# A minibinder against a Vagococcus HAD family hydrolase

Our starting design is a 70-residue helical minibinder, which sits against a loop of a HAD family hydrolase from Vagococcus. Every structure and outcome here is computed, and nothing has been measured.

Target sequence: MTQFEEVKAFHKKFDDRQPEAPTALSQEEALRRANFIMEEVVELLHASSHNKPTCFYELVEQLKKGMDETVVKIENQAKKIDNPLVSQADALIDTLYFTYGTFVLMGVQPAPLFSIVHQANMGKLFPDGQPHYHPLTGKVLKPQNWEHDFAPEKKLEQEMTRQSQVGKTLK

Starting binder: SPVDYEEYREIIRQWFASDGRTDEEFEAFMDRLSSAPIEDRKEELDKWLEEDGKGFNEDFVAVAEVMFGI

A model of the two together, with the target as the first chain:
Amino acid sequence: MTQFEEVKAFHKKFDDRQPEAPTALSQEEALRRANFIMEEVVELLHASSHNKPTCFYELVEQLKKGMDETVVKIENQAKKIDNPLVSQADALIDTLYFTYGTFVLMGVQPAPLFSIVHQANMGKLFPDGQPHYHPLTGKVLKPQNWEHDFAPEKKLEQEMTRQSQVGKTLK
Amino acid sequence: SPVDYEEYREIIRQWFASDGRTDEEFEAFMDRLSSAPIEDRKEELDKWLEEDGKGFNEDFVAVAEVMFGI
């Protein structure tokens, strides 16, 4: 099963809004999805701050300036978007390509990590095979076995140790 | 407004099942908490959690509190 097929299986259970044909995102949904991705980008900068809040804040500020510069660049190009579906798909593919490229630069193989995270997400299904939600907040609820069986943190750490050991056996 | 009792009753059942517990254990918990006067339910839930000793997760506790009016 490909990584996309795994995410599709997750969406089937947790957010079953799959159109039958390729459909452009609305402005609201495009912003929502962009914010989800940006949260992970900010966490990458946090992980790179060596636990120094001033370093983290400086990195975030530089990212914000880079976003402003990109807005200016796009405005100067003055290009009309004729097909939002195609342009949105292109932007998302470029985001994926840069993400994989970042793993290349780290010397990290992402597939085992993706599997661990996917299992953690799917582990939020209860024995009835369904997700359940907090009645007031709408938060996705964790079954009682989730922390023990599915929580990803120790598994990710163990996998990174494994990859480091494999790398050391090469000359 | 009252919580949808049947919906959240089923969610609690699923928590017990996810911990490998029987429906009899689930029903006993529900009967114990439902039998307590509303003003006593927080203390009763706390007693049950301590007697059980297994440590149900924060999500379970939060939902049980909403369901029983705690």

The target's loop runs from about Phe126 to Gln144. The binder's first helix lies along it, with Gln14, Trp15 and Ser18 hydrogen bonding to the target's backbone. A binder loop, Gly55 to Asn57, meets the target around Gln144, and the fourth helix covers Leu136 and Leu141. Each variant is built on the working design, our best so far, and compared with it.

## 1. F56M

Binder Phe56, in the loop, rests against target Gln144. With methionine there, predicted affinity is essentially unchanged. Met56 makes the same contact, so the ring seems dispensable, and we stay with the starting design.

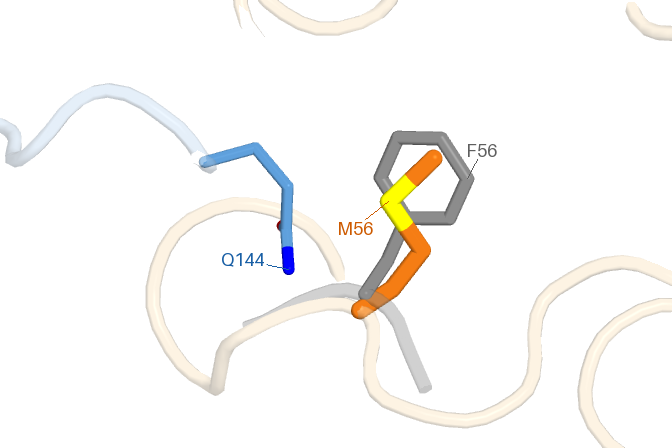
F56M beside target Gln144, with the old side chain gray, the new one orange and the target blue. The close-ups each come from a single predicted structure, whose polar contacts are dashed; only those that persist from model to model count as bonds in the text.

## 2. V3E

Binder Val3, early in the first helix, has no lasting contact with the target. Predicted affinity rises with glutamate, and V3E joins the working design.

Glu3 makes no steady contact either. Elsewhere, binder Gln14, Asp59 and Val63 gain packing on target His132, His134 and Pro135 respectively, while binder Asn57 loses its hydrogen bonds. Glutamate often suits the start of a helix, but the contacts offer no clear explanation.

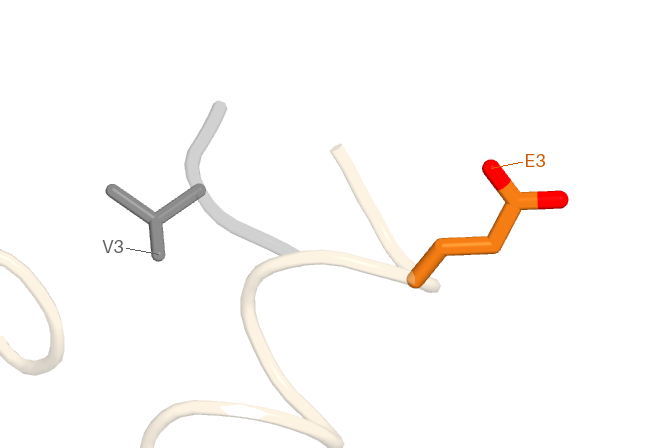
V3E, with the old binder laid onto the new pose and no target residue near enough to draw.

## 3. F56I

We return to binder Phe56 and its packing on target Gln144. The isoleucine variant scores level with the working design and is not kept. Ile56 only grazes Gln144, which suggests this contact contributes little.

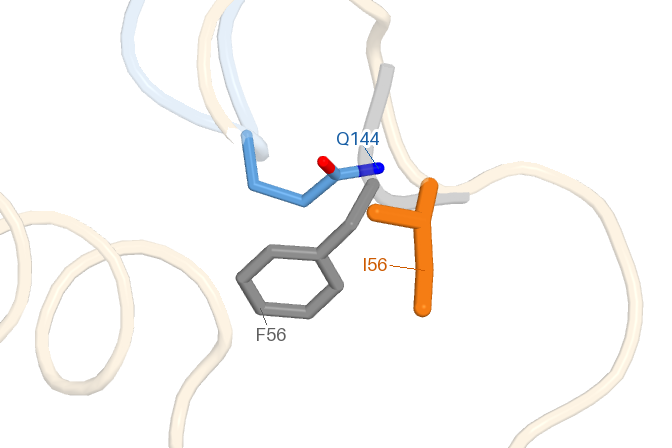
F56I beside target Gln144.

## 4. W15I

Binder Trp15 nestles among target Phe126, Leu141, Pro143 and Gln144, and hydrogen bonds to the backbone of Lys142. Put isoleucine there, and predicted affinity falls sharply. The variant has no reliable placement on the target. A short, branched side chain probably cannot cover the surface that the flat ring does.

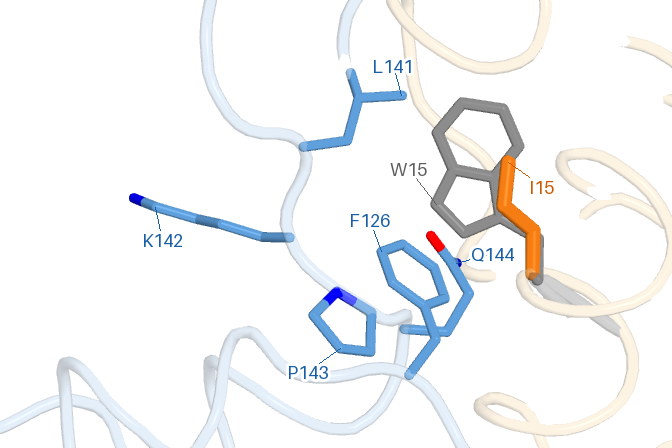
W15I laid onto the earlier pose, among target Phe126, Leu141, Lys142, Pro143 and Gln144.

## 5. D59N

In the fourth helix, binder Asp59 touches target His134 and Leu141 and forms a salt bridge with Lys139. Asparagine scores below the working design. It keeps the packing but loses the salt bridge, and since the shapes are so alike, the missing charge is the likely cause.

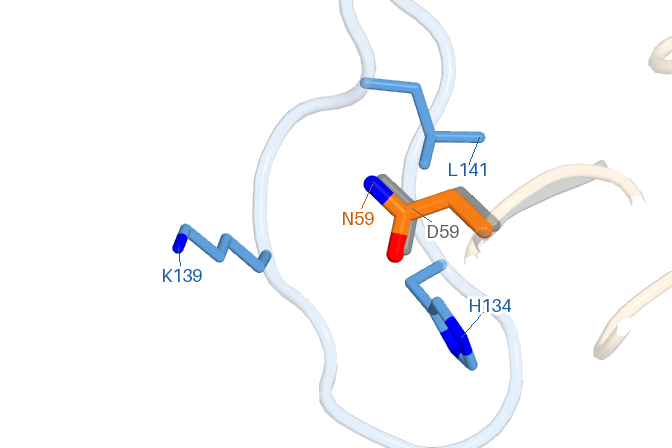
D59N near target His134, Lys139 and Leu141.

## 6. Y8F + S18W

Binder Tyr8 lies on target Pro135, while binder Ser18 touches Pro127 and Pro143 and hydrogen bonds to the backbone of Gln144. Changing both brings a large fall in predicted affinity, and no convincing complex emerges. Tryptophan may crowd the serine's site, but we cannot separate that from the loss of the tyrosine hydroxyl.

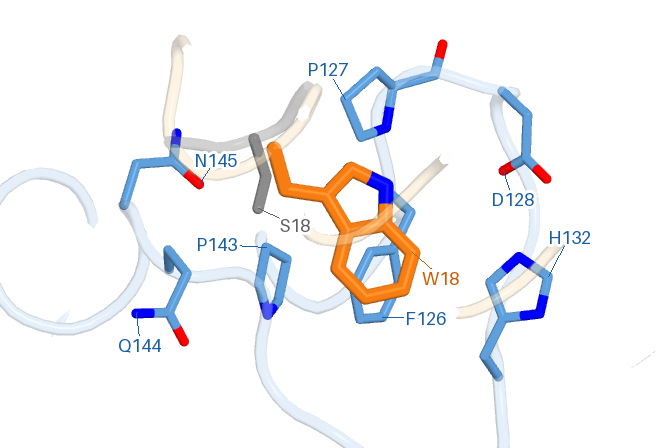
S18W laid onto the earlier pose, near target Pro127, Pro143 and Gln144.

## 7. D59S

Now serine replaces binder Asp59, the salt-bridge partner of target Lys139. Predicted affinity falls. The binder shifts, and Ser59 packs on target Leu141 and Lys142, hydrogen bonding to the latter's backbone. As with asparagine, a neutral polar group apparently cannot stand in for the charge.

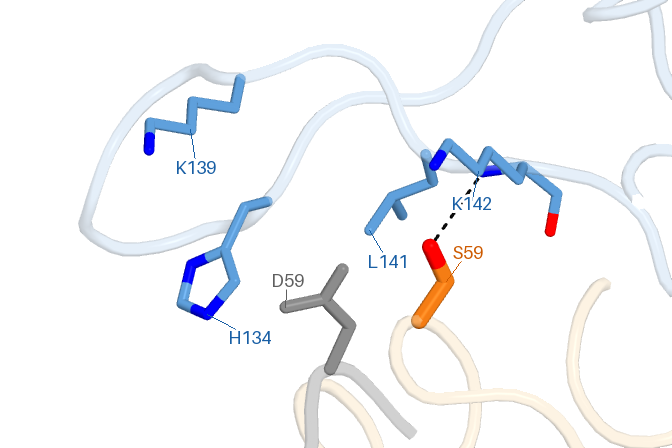
D59S near target His134, Lys139, Leu141 and Lys142.

## 8. Q14N

Binder Gln14 lies against target Phe126, Asp128 and His132, hydrogen bonding to the Asp128 backbone. The shorter asparagine scores below the working design. Asn14 keeps that bond, adds one to the Asp128 side chain and touches Pro127, but no longer reaches His132. Perhaps packing matters more here than extra hydrogen bonding.

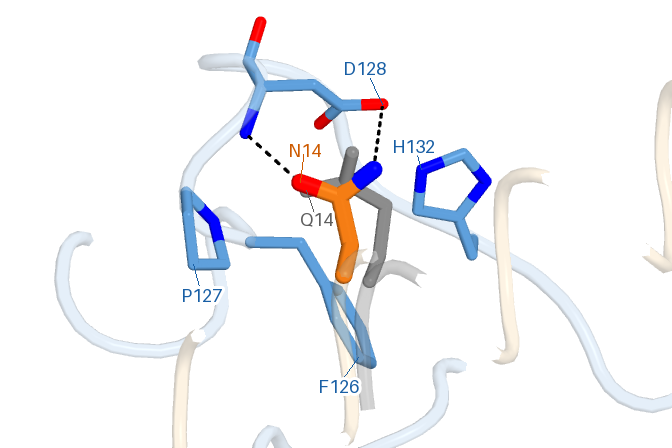
Q14N among target Phe126, Pro127, Asp128 and His132.

## 9. D19E

Binder Asp19, in the first helix, leans on target Gln144. Lengthening it to glutamate leaves predicted affinity about where it was, so aspartate stays. Glu19 adds a hydrogen bond to Gln144, and contacts rearrange earlier in the helix. The new bond may simply replace one with water, for little net gain.

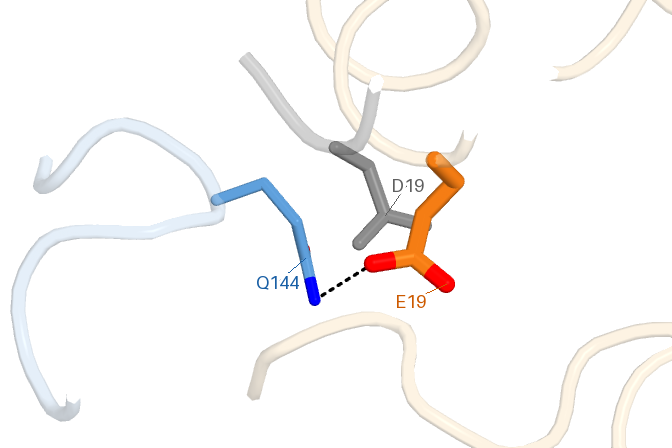
D19E beside target Gln144.

## 10. Q14L

Next, leucine replaces binder Gln14, with its contacts to target Phe126, Asp128 and His132. This variant ties with the working design, and we keep glutamine. Leu14 gives up the hydrogen bond but touches all these residues, plus Pro127. Taken with asparagine, this suggests that good packing can substitute for the polar contact.

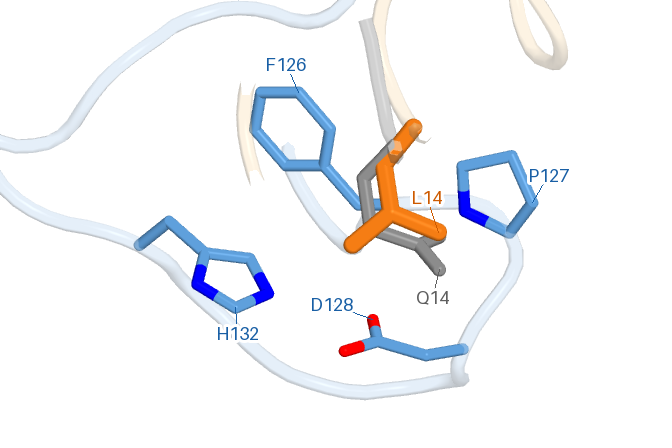
Q14L among target Phe126, Pro127, Asp128 and His132.

## 11. S18A

Binder Ser18 sits between target Pro127 and Pro143, bonded to the Gln144 backbone. Alanine removes only its hydroxyl, and predicted affinity falls steeply, leaving the binder's position uncertain. Crowding can hardly explain this, so the hydrogen bond is probably an anchor for the interface.

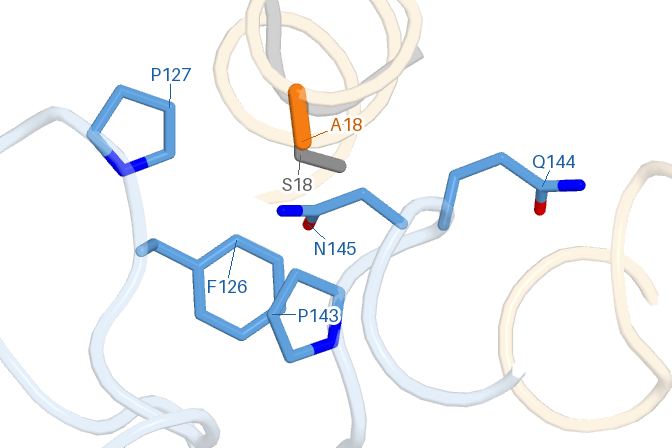
S18A near target Pro127, Pro143 and Gln144.

## 12. Q14F + D59L

Here we change binder Gln14, beside target Phe126 and Asp128, together with binder Asp59, paired with target Lys139. The variant scores far below the working design and finds no dependable binding arrangement. Losing the charge plausibly contributes, as before, but the ring at position 14 may also be too bulky. Neither mutation is tested alone.

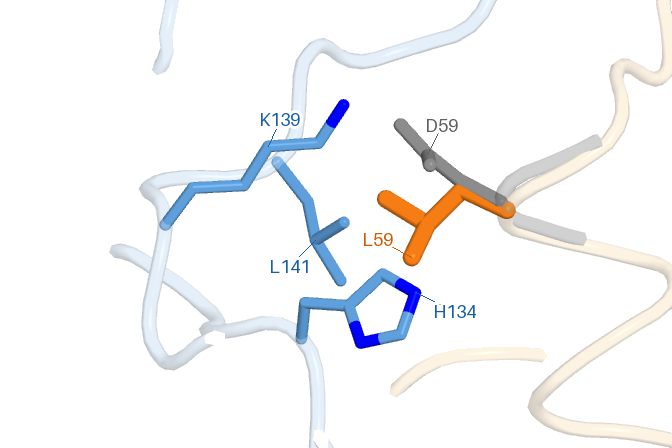
D59L laid onto the earlier pose, near target His134, Lys139 and Leu141.

## 13. S18L + D59Y

This pair replaces binder Ser18, bonded to the target's Gln144 backbone, and binder Asp59, bridged to Lys139. Predicted affinity falls a long way, and the complex cannot be modelled with confidence. Losing both the hydroxyl and the charge fits the earlier results, though we cannot apportion the effect.

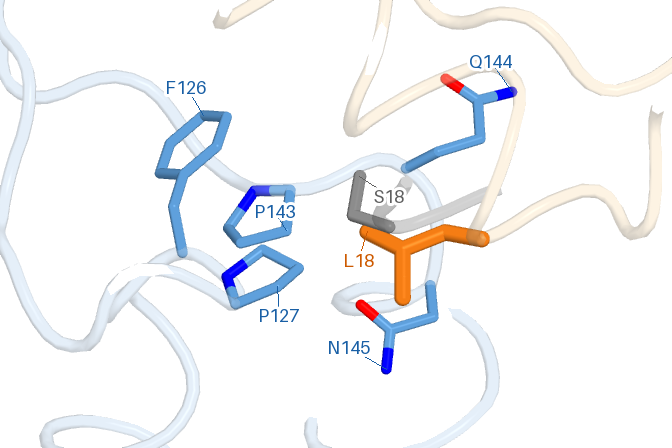
S18L near target Pro127, Pro143 and Gln144.

## 14. W15F

Binder Trp15 covers target Phe126, Leu141, Pro143 and Gln144, and bonds to the Lys142 backbone. Phenylalanine scores above the working design, so we carry W15F forward.

Phe15 still packs on Phe126, Leu141 and Gln144, but loses Pro143 and the hydrogen bond. Meanwhile, binder Asn57 regains bonds to Lys142 and Gln144. Set beside isoleucine, this suggests that the site wants an aromatic face, and the smaller ring may let the binder's loop settle closer.

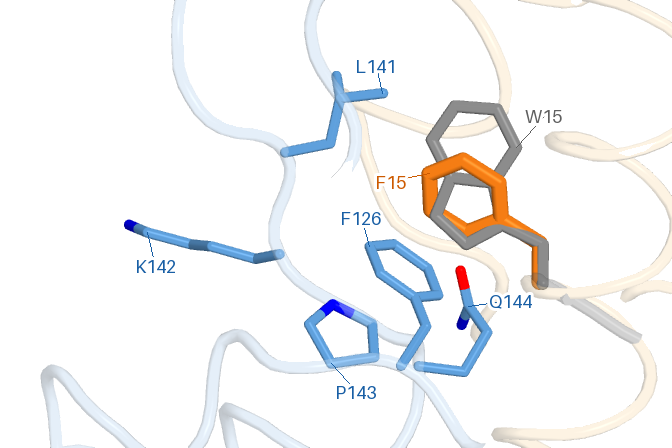
W15F among target Phe126, Leu141, Lys142, Pro143 and Gln144.

## 15. A17L + F68L

Binder Ala17 touches target Pro127, while binder Phe68, in the fourth helix, has no regular target partner. With leucine at both, predicted affinity rises, and both enter the working design. Leu17 may cover the proline's nonpolar ring more fully. Leu68 still makes no steady contact, but it could act through the binder's fold, so the credit belongs to the pair.

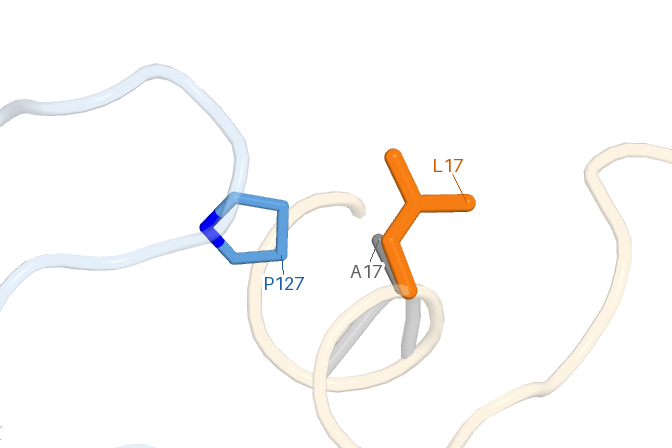
A17L beside target Pro127.

## 16. F15Q

Binder Phe15 packs against target Phe126, Leu141 and Gln144. Glutamine scores below the working design and is set aside. Gln15 keeps Phe126 and hydrogen bonds to Gln144 and the Lys142 backbone, but loses Leu141. Those bonds apparently do not repay the loss of aromatic packing.

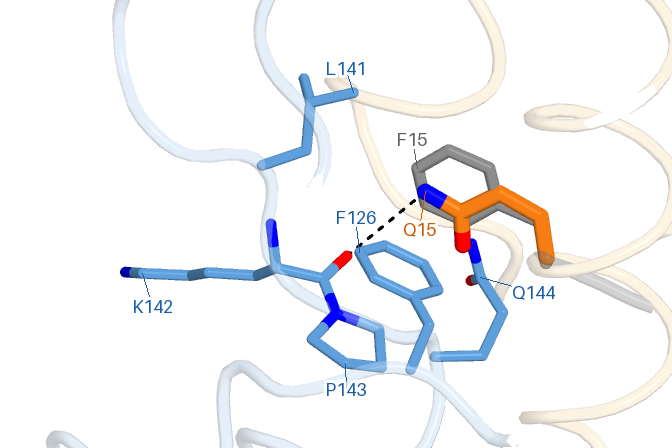
F15Q among target Phe126, Leu141, Lys142, Pro143 and Gln144.

## What this target wants

The best design is variant 15, which carries V3E + W15F + A17L + F68L. Its predicted affinity is far above the starting design's, and its interface is modelled with confidence.

Final binder: SPEDYEEYREIIRQFFLSDGRTDEEFEAFMDRLSSAPIEDRKEELDKWLEEDGKGFNEDFVAVAEVMLGI

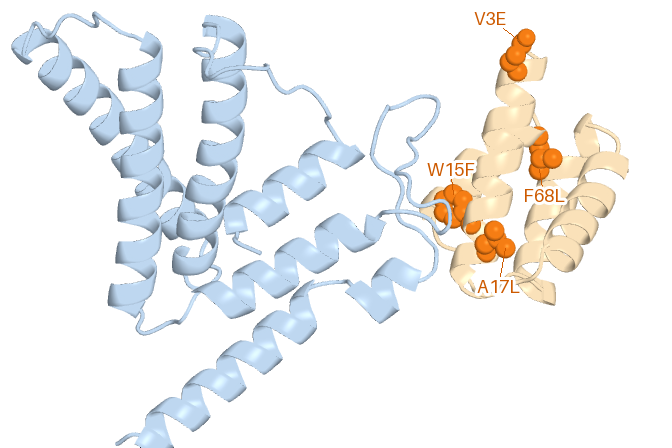
The final complex, with the target pale blue, the binder pale orange and the side chains that differ from the start as orange spheres.

The predictions favor an aromatic ring at binder position 15, preferably phenylalanine, against target Phe126 and Leu141. They favor serine at 18, bonded to the Gln144 backbone, and glutamine or leucine at 14. They also favor aspartate at 59, probably for its charge, although the final model shows it bonded to the Lys142 backbone and no longer shows the Lys139 salt bridge.

Around this core, binder Asn57 bonds to the target's backbone, and Tyr8, Ile11, Val63 and Val66 supply packing, though none is varied alone. Glu3 is favored for unclear reasons, and Leu17 and Leu68 as a pair. Positions 19 and 56 tolerate the changes tried.

The predictions argue against removing the hydroxyl at 18, neutralizing 59, shortening 14 to asparagine, or giving up the ring at 15, even in exchange for more hydrogen bonds.